The target was a PilZ domain-containing protein from Pannonibacter.

Target sequence: MTRATPARTGHRFRPPQLKPALRARMRGGRLKTEDGADITPCTLFDAESGETGALIEVKVTLPPRVLVLDEQDQTVCPASVLWHHGRQAALSLTGQPMLASRHQGLQI

Starting minibinder sequence: SNGVERLDAELFSVADQAARVWYDIARRLGDPRQARKFSDLLGRHRAAGSNEARQDVLIEIARAATAFGRERRQ

Co-folded model of the target and the binder:
């Protein structure tokens, strides 16, 4: 909310709940294969251009489609890898997030 | 690629903002240990001498923020 251009940028209200906005911008994560097997831990962030960025801790090759586990809210979301260079990847989320605990086949 | 440079610049800005915001949250909540942690991370991020070193600190900031945020939900 506060990351968007709030039309009612009122006075100091609301924002003590900064957790959702910060949580959505940069947080811990994990990339997995479509079958749910681990690929790598990563740091996720929401890029201004709309894709989800991932900073990857180890050098790996990513398949063209992955599952993205958001460790802050424990959700998983399918994504396409738009590009991957070095430690950085850009992802396009291709479905709805769901709780990781309800995903069939996920290895958490 | 051109995307790498753009994302890299955005990452540094986001990491700096995150460390400052979480520092402020920790101060407001009266948690000096967490405030010290984010203050130290912010200083290390700004002082890092290479792109790789800055990325390493960014990862630490994200992990610290994730852990603190989960702790606060309890």
């Amino acid at each position: 909310m506060t990351r968007a251009t709030p039309a009612r940028t009122g006075h100091r209200f609301r924002p003590p709940q900064l957790k959702p906005a910060l949580r959505a911008r940069m947080r811990g994560g994990r990339l997995k294969t479509e079958d749910g097997a681990d690929i790598t831990p990563c740091t996720l962030f929401d890029a201004e251009s709309g894709e989800t960025g991932a900073l990857i801790e180890v050098k790996v090759t990513l398949p063209p489609r992955v599952l993205v586990l958001d460790e802050q809210d424990q959700t998983v979301c399918p994504a396409s890898v738009l590009w991957h260079h070095g430690r950085q990847a850009a992802l396009s989320l291709t479905g709805q997030p769901m709780l990781a605990s309800r995903h069939q086949g996920l290895q958490i | 690629s051109n995307g790498v440079e753009r994302l890299d610049a955005e990452l540094f800005s986001v990491a700096d903002q995150a460390a400052r915001v979480w520092y402020d949250i920790a101060r407001r909540l009266g948690d000096p240990r967490q405030a010290r942690k984010f203050s130290d991370l912010l200083g290390r991020h700004r002082a890092a001498g290479s792109n790789e070193a800055r990325q390493d600190v960014l990862i630490e900031i994200a992990r610290a923020a994730t852990a603190f945020g989960r702790e606060r939900r309890q």

All structures and binding changes described here were computational predictions, not experimental observations.

## Trial 1: Asp8Arg

On a quick pass, Asp8Arg seemed to help predicted binding. In the binder's first helix, Asp8 had hydrogen-bonded to target Gln88. Arginine kept that bond and also packed against Gln88, while binder Leu11 gained contact with target Leu55. The extra packing may have supplied the benefit, and this variant became the running best.

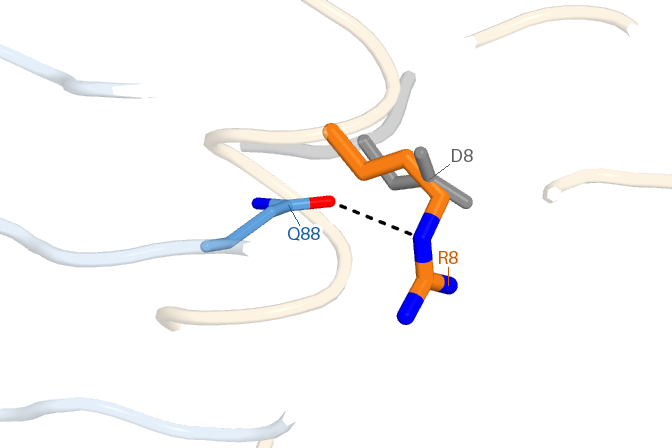
Asp8Arg beside target Gln88, with the old side chain in gray, the new one in orange and the target in blue. Dashes in these pictures mark polar contacts in a single prediction; the text follows the consensus of the predictions, so the two can differ.

## Trial 2: Arg6Tyr

For Arg6Tyr, predicted binding was much lower. Arg6, in helix 1, had formed a hydrogen bond with target Ser49 and a salt bridge with target Glu51. The variant could not be placed reliably on the target, possibly because neutral tyrosine could not replace the charge pair. Arg6 stayed.

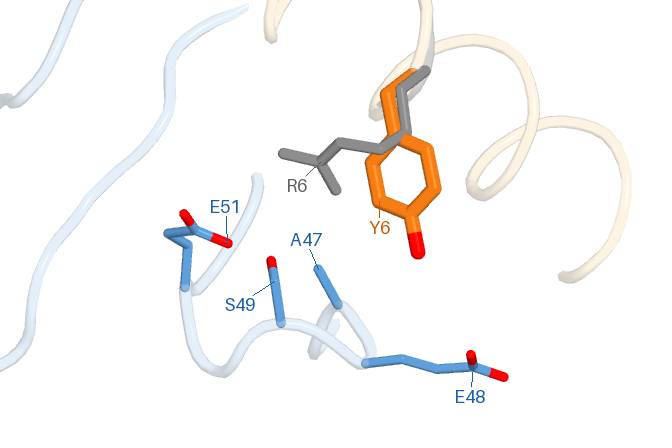
Arg6Tyr with target Ala47, Glu48, Ser49 and Glu51.

## Trial 3: Glu10Arg

The Glu10Arg variant was expected to bind more weakly than the running best. From helix 1, Glu10 had paired with target Arg25, packed against Phe45, Ala47 and Glu48, and hydrogen-bonded to the Glu48 backbone despite their like charges. Arginine formed a salt bridge with target Glu48 and bonded to the Asp46 backbone, but brought positive charge near Arg25 and packed only against Phe45. The trade appeared unfavorable and was dropped.

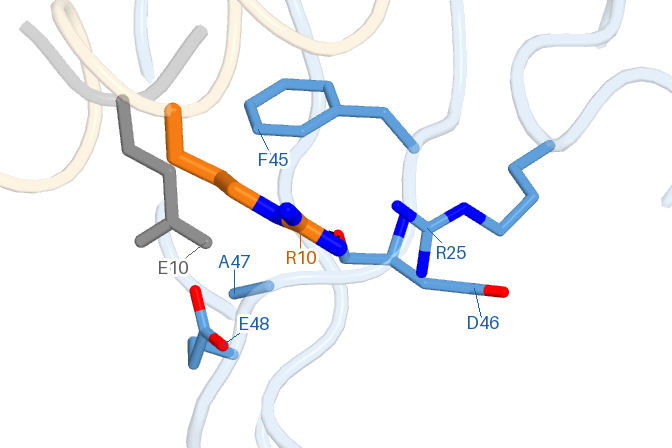
Glu10Arg with target Arg25, Phe45, Asp46 and Glu48.

## Trial 4: Glu10Met

Modeling suggested that, upon Glu10Met, the binder lost much of its affinity. No dependable bound structure emerged. Methionine offered a flexible chain for packing, but no carboxylate to engage target Arg25 or the Glu48 backbone, which may explain the loss. Glu10 was retained.

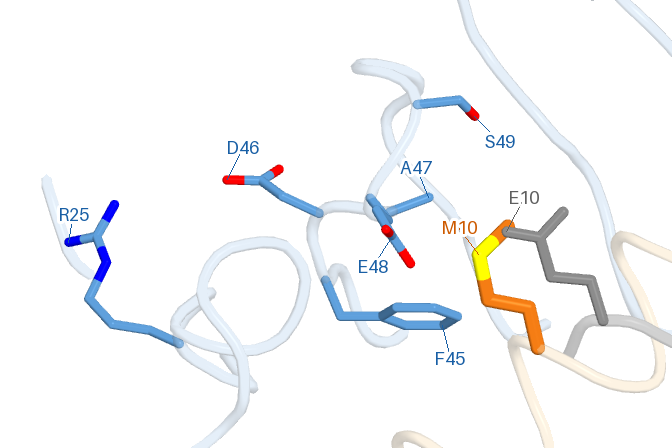
Glu10Met near target Arg25 and the stretch from Phe45 to Ser49.

## Trial 5: Glu52Val

For the Glu52Val variant, computed affinity fell relative to the running best. Glu52, in helix 3, had only grazed target Arg87, and valine made no lasting contact. The binder shifted, bringing its Gln17 against target Leu22 and its Ala18 against target Met26. Losing a weak charge attraction may have mattered, but the contacts gave no clear explanation. The change was discarded.

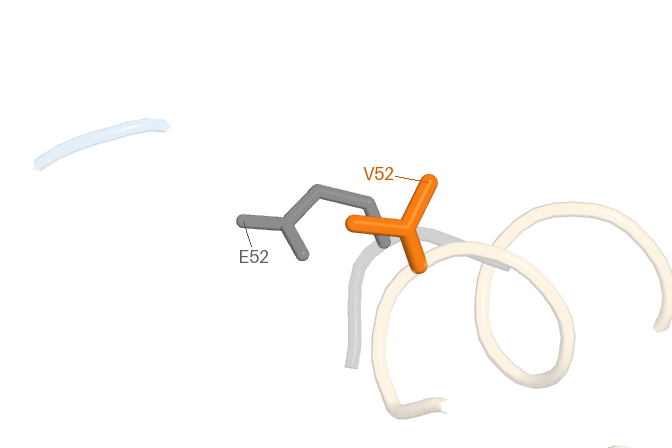
Glu52Val, with no target residue near enough to be drawn.

## Trial 6: Glu10Phe

The takeaway for Glu10Phe was that predicted binding deteriorated sharply. The binder's placement became uncertain. A bulky, nonpolar ring presumably could not replace glutamate's polar links to target Arg25 and the Glu48 backbone. The running best still carried Asp8Arg alone.

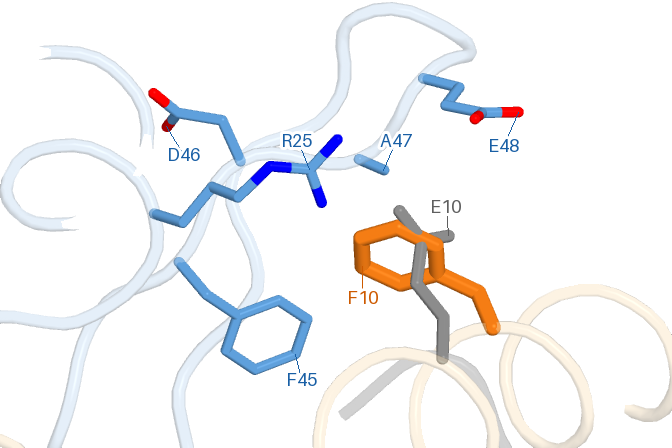
Glu10Phe with target Arg25, Phe45, Ala47 and Glu48.

## Trial 7: Ala62Gln

At first look, Ala62Gln seemed to help modeled binding greatly. In helix 3, Ala62 had rested against target Met26 and Thr43. Glutamine packed against the target strand residues Arg27, Gly28 and Thr43, and hydrogen-bonded to both Thr43 and the Gly28 backbone. Its longer reach and amide group apparently outweighed the loss of binder Thr66's bond to that same backbone. Asp8Arg/Ala62Gln became the running best.

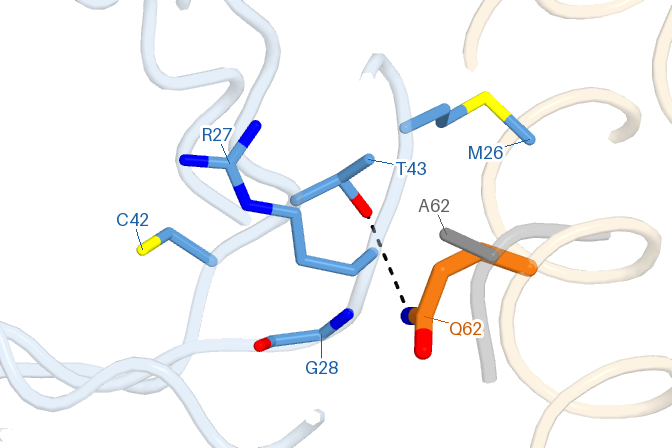
Ala62Gln with target Met26, Arg27, Gly28 and Thr43.

## Trial 8: Gln62Asp

For Gln62Asp, computed binding was far lower. Aspartate still hydrogen-bonded to target Thr43 and the Gly28 backbone, losing only the packing against Gly28. That hardly accounted for so large a drop, though the cost of partly burying a charge may have contributed. Gln62 stayed.

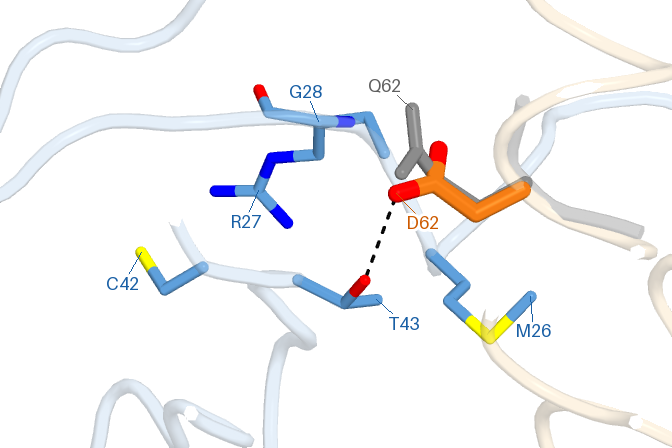
Gln62Asp beside target Arg27, Gly28 and Thr43.

## Trial 9: Leu58Tyr

The Leu58Tyr variant was expected to bind far more weakly than the running best. Leu58, in helix 3, had packed against target Met26 and Thr43. No reliable complex was obtained with tyrosine, whose larger, polar-tipped ring may not have fitted against these strands. Leucine was kept.

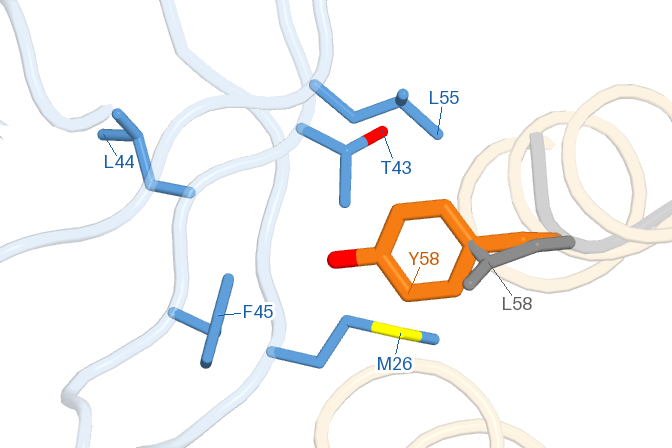
Leu58Tyr laid onto the earlier design's pose, with target Met26, Thr43, Phe45 and Leu55.

## Trial 10: Ala15Ile

Modeling suggested that Ala15Ile cost the binder a great deal of affinity. The methyl group of Ala15, in helix 1, had sat against target Met26. The variant had no well-defined binding position, perhaps because branched isoleucine needed more room than this spot allowed. Ala15 remained.

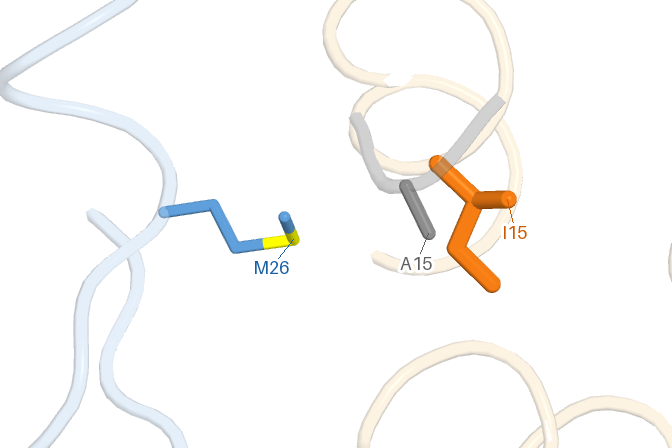
Ala15Ile next to target Met26.

## Trial 11: Gln55Leu

For the Gln55Leu variant, predicted affinity fell below that of the running best. Binder Gln55, in helix 3, had lain against target Leu55 and Arg87, and leucine kept only the first contact. Binder Glu52 gained a salt bridge to Arg87, but binder Leu11 lost contact with target Met26. The lost packing seemed to count for more, and the change was dropped.

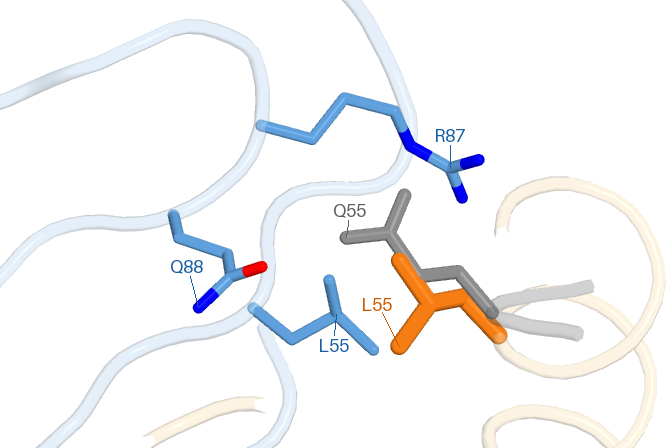
Binder Gln55Leu with target Leu55, Arg87 and Gln88.

## Trial 12: Glu10Asp

The upshot of Glu10Asp was that modeled binding deteriorated severely. Aspartate remained against negatively charged target Glu48, but without the backbone bond, the Arg25 salt bridge or the packing against Phe45 and Ala47. Binder Leu11 and Val14 also lost contact with target Met26 and Arg25, respectively, and binder Gln62 lost its bond to Gly28. Glutamate was kept, its length apparently mattering as well as its charge.

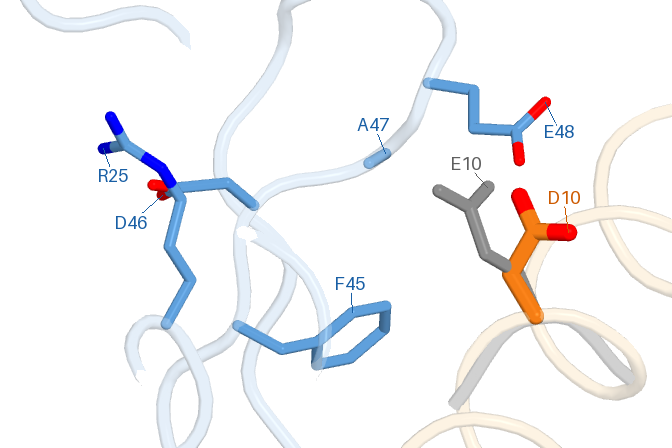
Glu10Asp with target Arg25, Phe45, Ala47 and Glu48.

## Trial 13: Ile59Gln

On a quick pass, Ile59Gln seemed to hurt predicted binding badly. Ile59, in helix 3, had packed against target Leu55 and Glu57. With glutamine the bound arrangement was uncertain, plausibly because a polar amide was a poor cover for the target's leucine. Ile59 stayed.

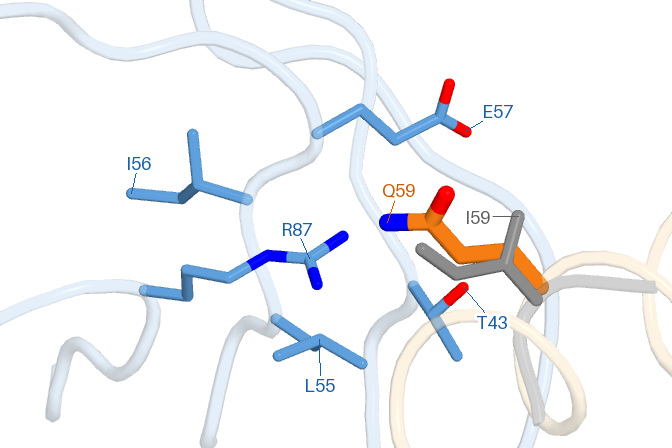
Ile59Gln laid onto the earlier design's pose, with target Thr43, Leu55, Glu57 and Arg87.

## Trial 14: Leu7His

For Leu7His, predicted binding was about steady. Leu7, in helix 1, had nestled against target Phe45, Trp83 and Ala90. Histidine kept these contacts, reached target Ala47 and hydrogen-bonded to Glu51, while binder Val4 gained contact with target Gln88. However, binder Glu10 lost its Arg25 salt bridge and Phe45 packing. Gains and losses may have canceled, and the running best kept leucine.

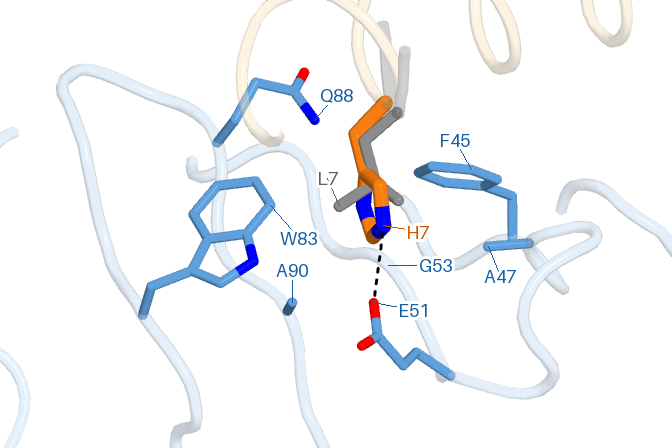
Leu7His among target Phe45, Ala47, Glu51, Trp83 and Ala90.

## Trial 15: Gln55Arg

The Gln55Arg variant was expected to bind much more weakly than the running best. It gave no trustworthy complex to inspect. Since glutamine had packed against target Arg87, repulsion between two arginines was a plausible cause. Gln55 was retained.

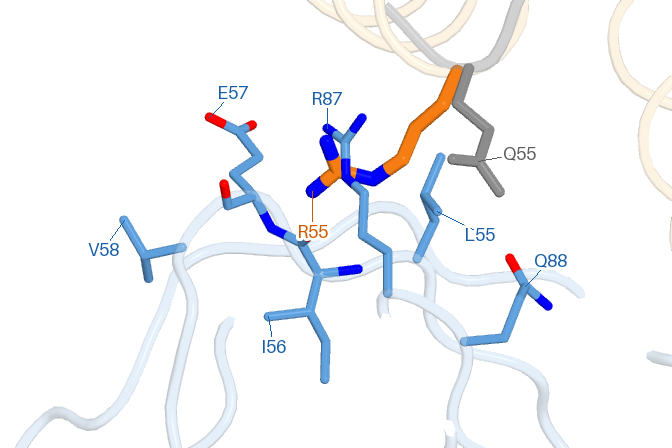
Gln55Arg laid onto the earlier design's pose, with target Leu55, Glu57 and Arg87.

## Trial 16: Leu7Gly

Modeling suggested a large loss of affinity upon Leu7Gly. Glycine merely brushed target Phe45 and Gln88, leaving Trp83 and Ala90 without leucine's packing, and binder Leu11 and Ala15 both came away from target Met26. Removing the side chain probably left a gap and may also have loosened helix 1. The change was discarded.

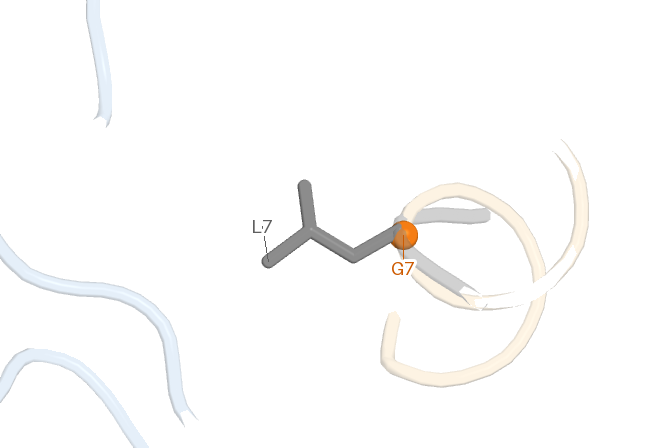
Leu7Gly, with the old binder laid onto the new pose and no target residue near enough to be drawn.

## Trial 17: Glu10Arg

For Glu10Arg, now tested alongside Gln62, computed affinity fell steeply relative to the running best. Arginine again sat near target Arg25 and bonded to the Asp46 backbone. This time it packed against Phe45 and Glu48 without a salt bridge, and binder Leu11 lost contact with target Met26. Turning attraction to Arg25 into repulsion likely contributed in both backgrounds. Glu10 stayed.

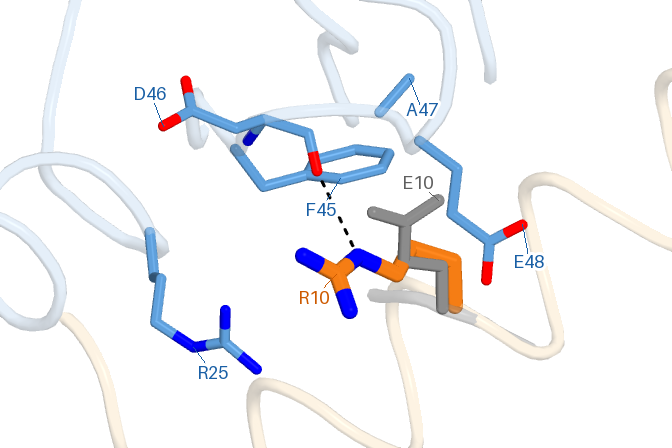
Glu10Arg beside target Arg25, Phe45, Asp46 and Glu48.

## Trial 18: Asp56Lys

The takeaway for Asp56Lys was that predicted binding deteriorated greatly. Asp56, in helix 3, had formed a salt bridge with Arg87 in a target loop. The variant could not be positioned with confidence, probably because reversing the charge set two positive groups against each other. Aspartate was kept.

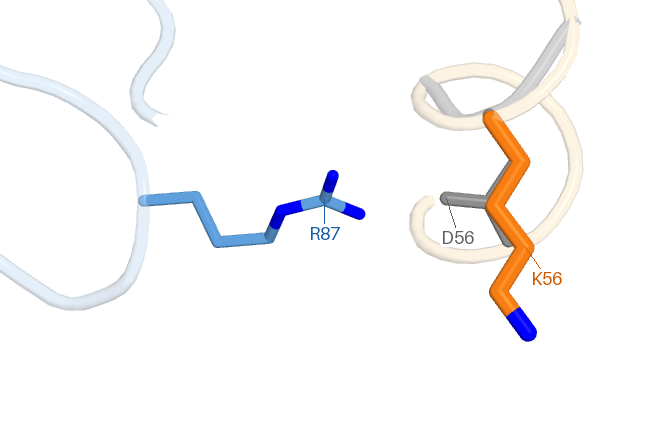
Asp56Lys laid onto the earlier design's pose, with target Arg87.

## Trial 19: Val14Leu

At first look, Val14Leu seemed to help modeled binding. Val14, in helix 1, had touched target Arg25 and Met26. Leucine kept Arg25 and exchanged Met26 for Phe45, against which binder Glu10 no longer packed. The longer hydrophobic side chain may have made a better partner for that ring, and the change was carried forward.

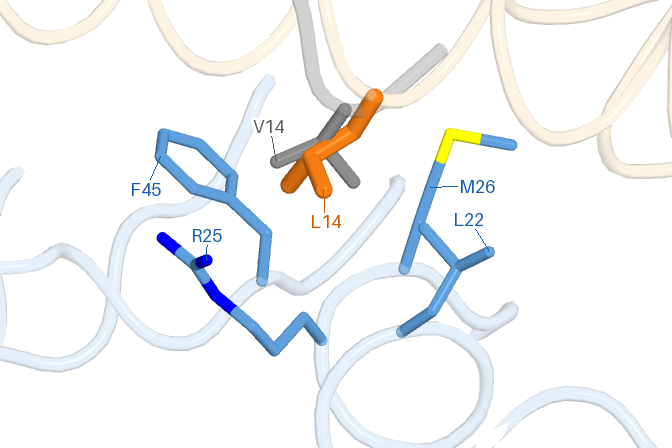
Val14Leu with target Leu22, Arg25, Met26 and Phe45.

## The overall best

Asp8Arg/Val14Leu/Ala62Gln ranked highest, with predicted binding far better than that of the starting design.

Final sequence: SNGVERLRAELFSLADQAARVWYDIARRLGDPRQARKFSDLLGRHRAAGSNEARQDVLIEIQRAATAFGRERRQ

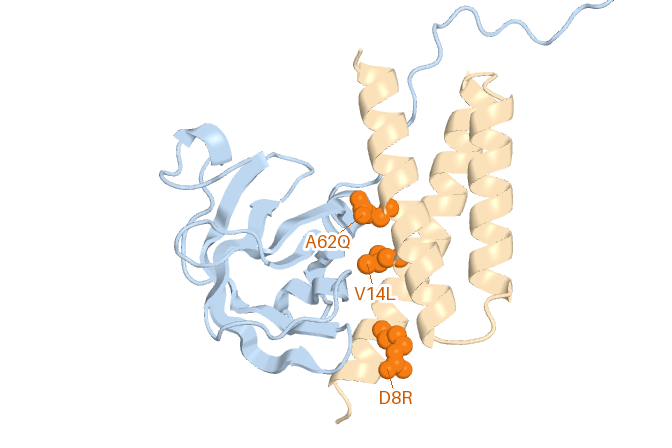
The final complex, with the target in pale blue, the binder in pale orange and the Asp8Arg/Val14Leu/Ala62Gln side chains as orange spheres.

## What this target wants from a binder

The predictions favored a closely fitted hydrophobic face on helices 1 and 3. Binder Leu7, Leu11 and Leu14 gathered around target Phe45, while Ala15 met target Met26, Leu58 met Thr43 and Ile59 met Leu55. Position 7 tolerated histidine but not glycine. Isoleucine at 15, tyrosine at 58 and glutamine at 59 were strongly disfavored, suggesting little room for bulk at the first two or polarity at the third.

Around that face, the predictions favored polar side chains of matching reach and charge: binder Gln62 for target Gly28 and Thr43, Arg6 for target Ser49 and Glu51, and Gln55 and Asp56 for target Arg87. Glutamate at 10, bonded to the target's Glu48 backbone, outranked every replacement tried, although its salt bridge to Arg25 was absent from the final model. Arginine at 8 and glutamate at 52 were also preferred, though neither held a steady contact there. The modeling argued against shortening, neutralizing or reversing the charge at 10, placing aspartate at 62, or putting positive charge at 55 or 56, beside target Arg87.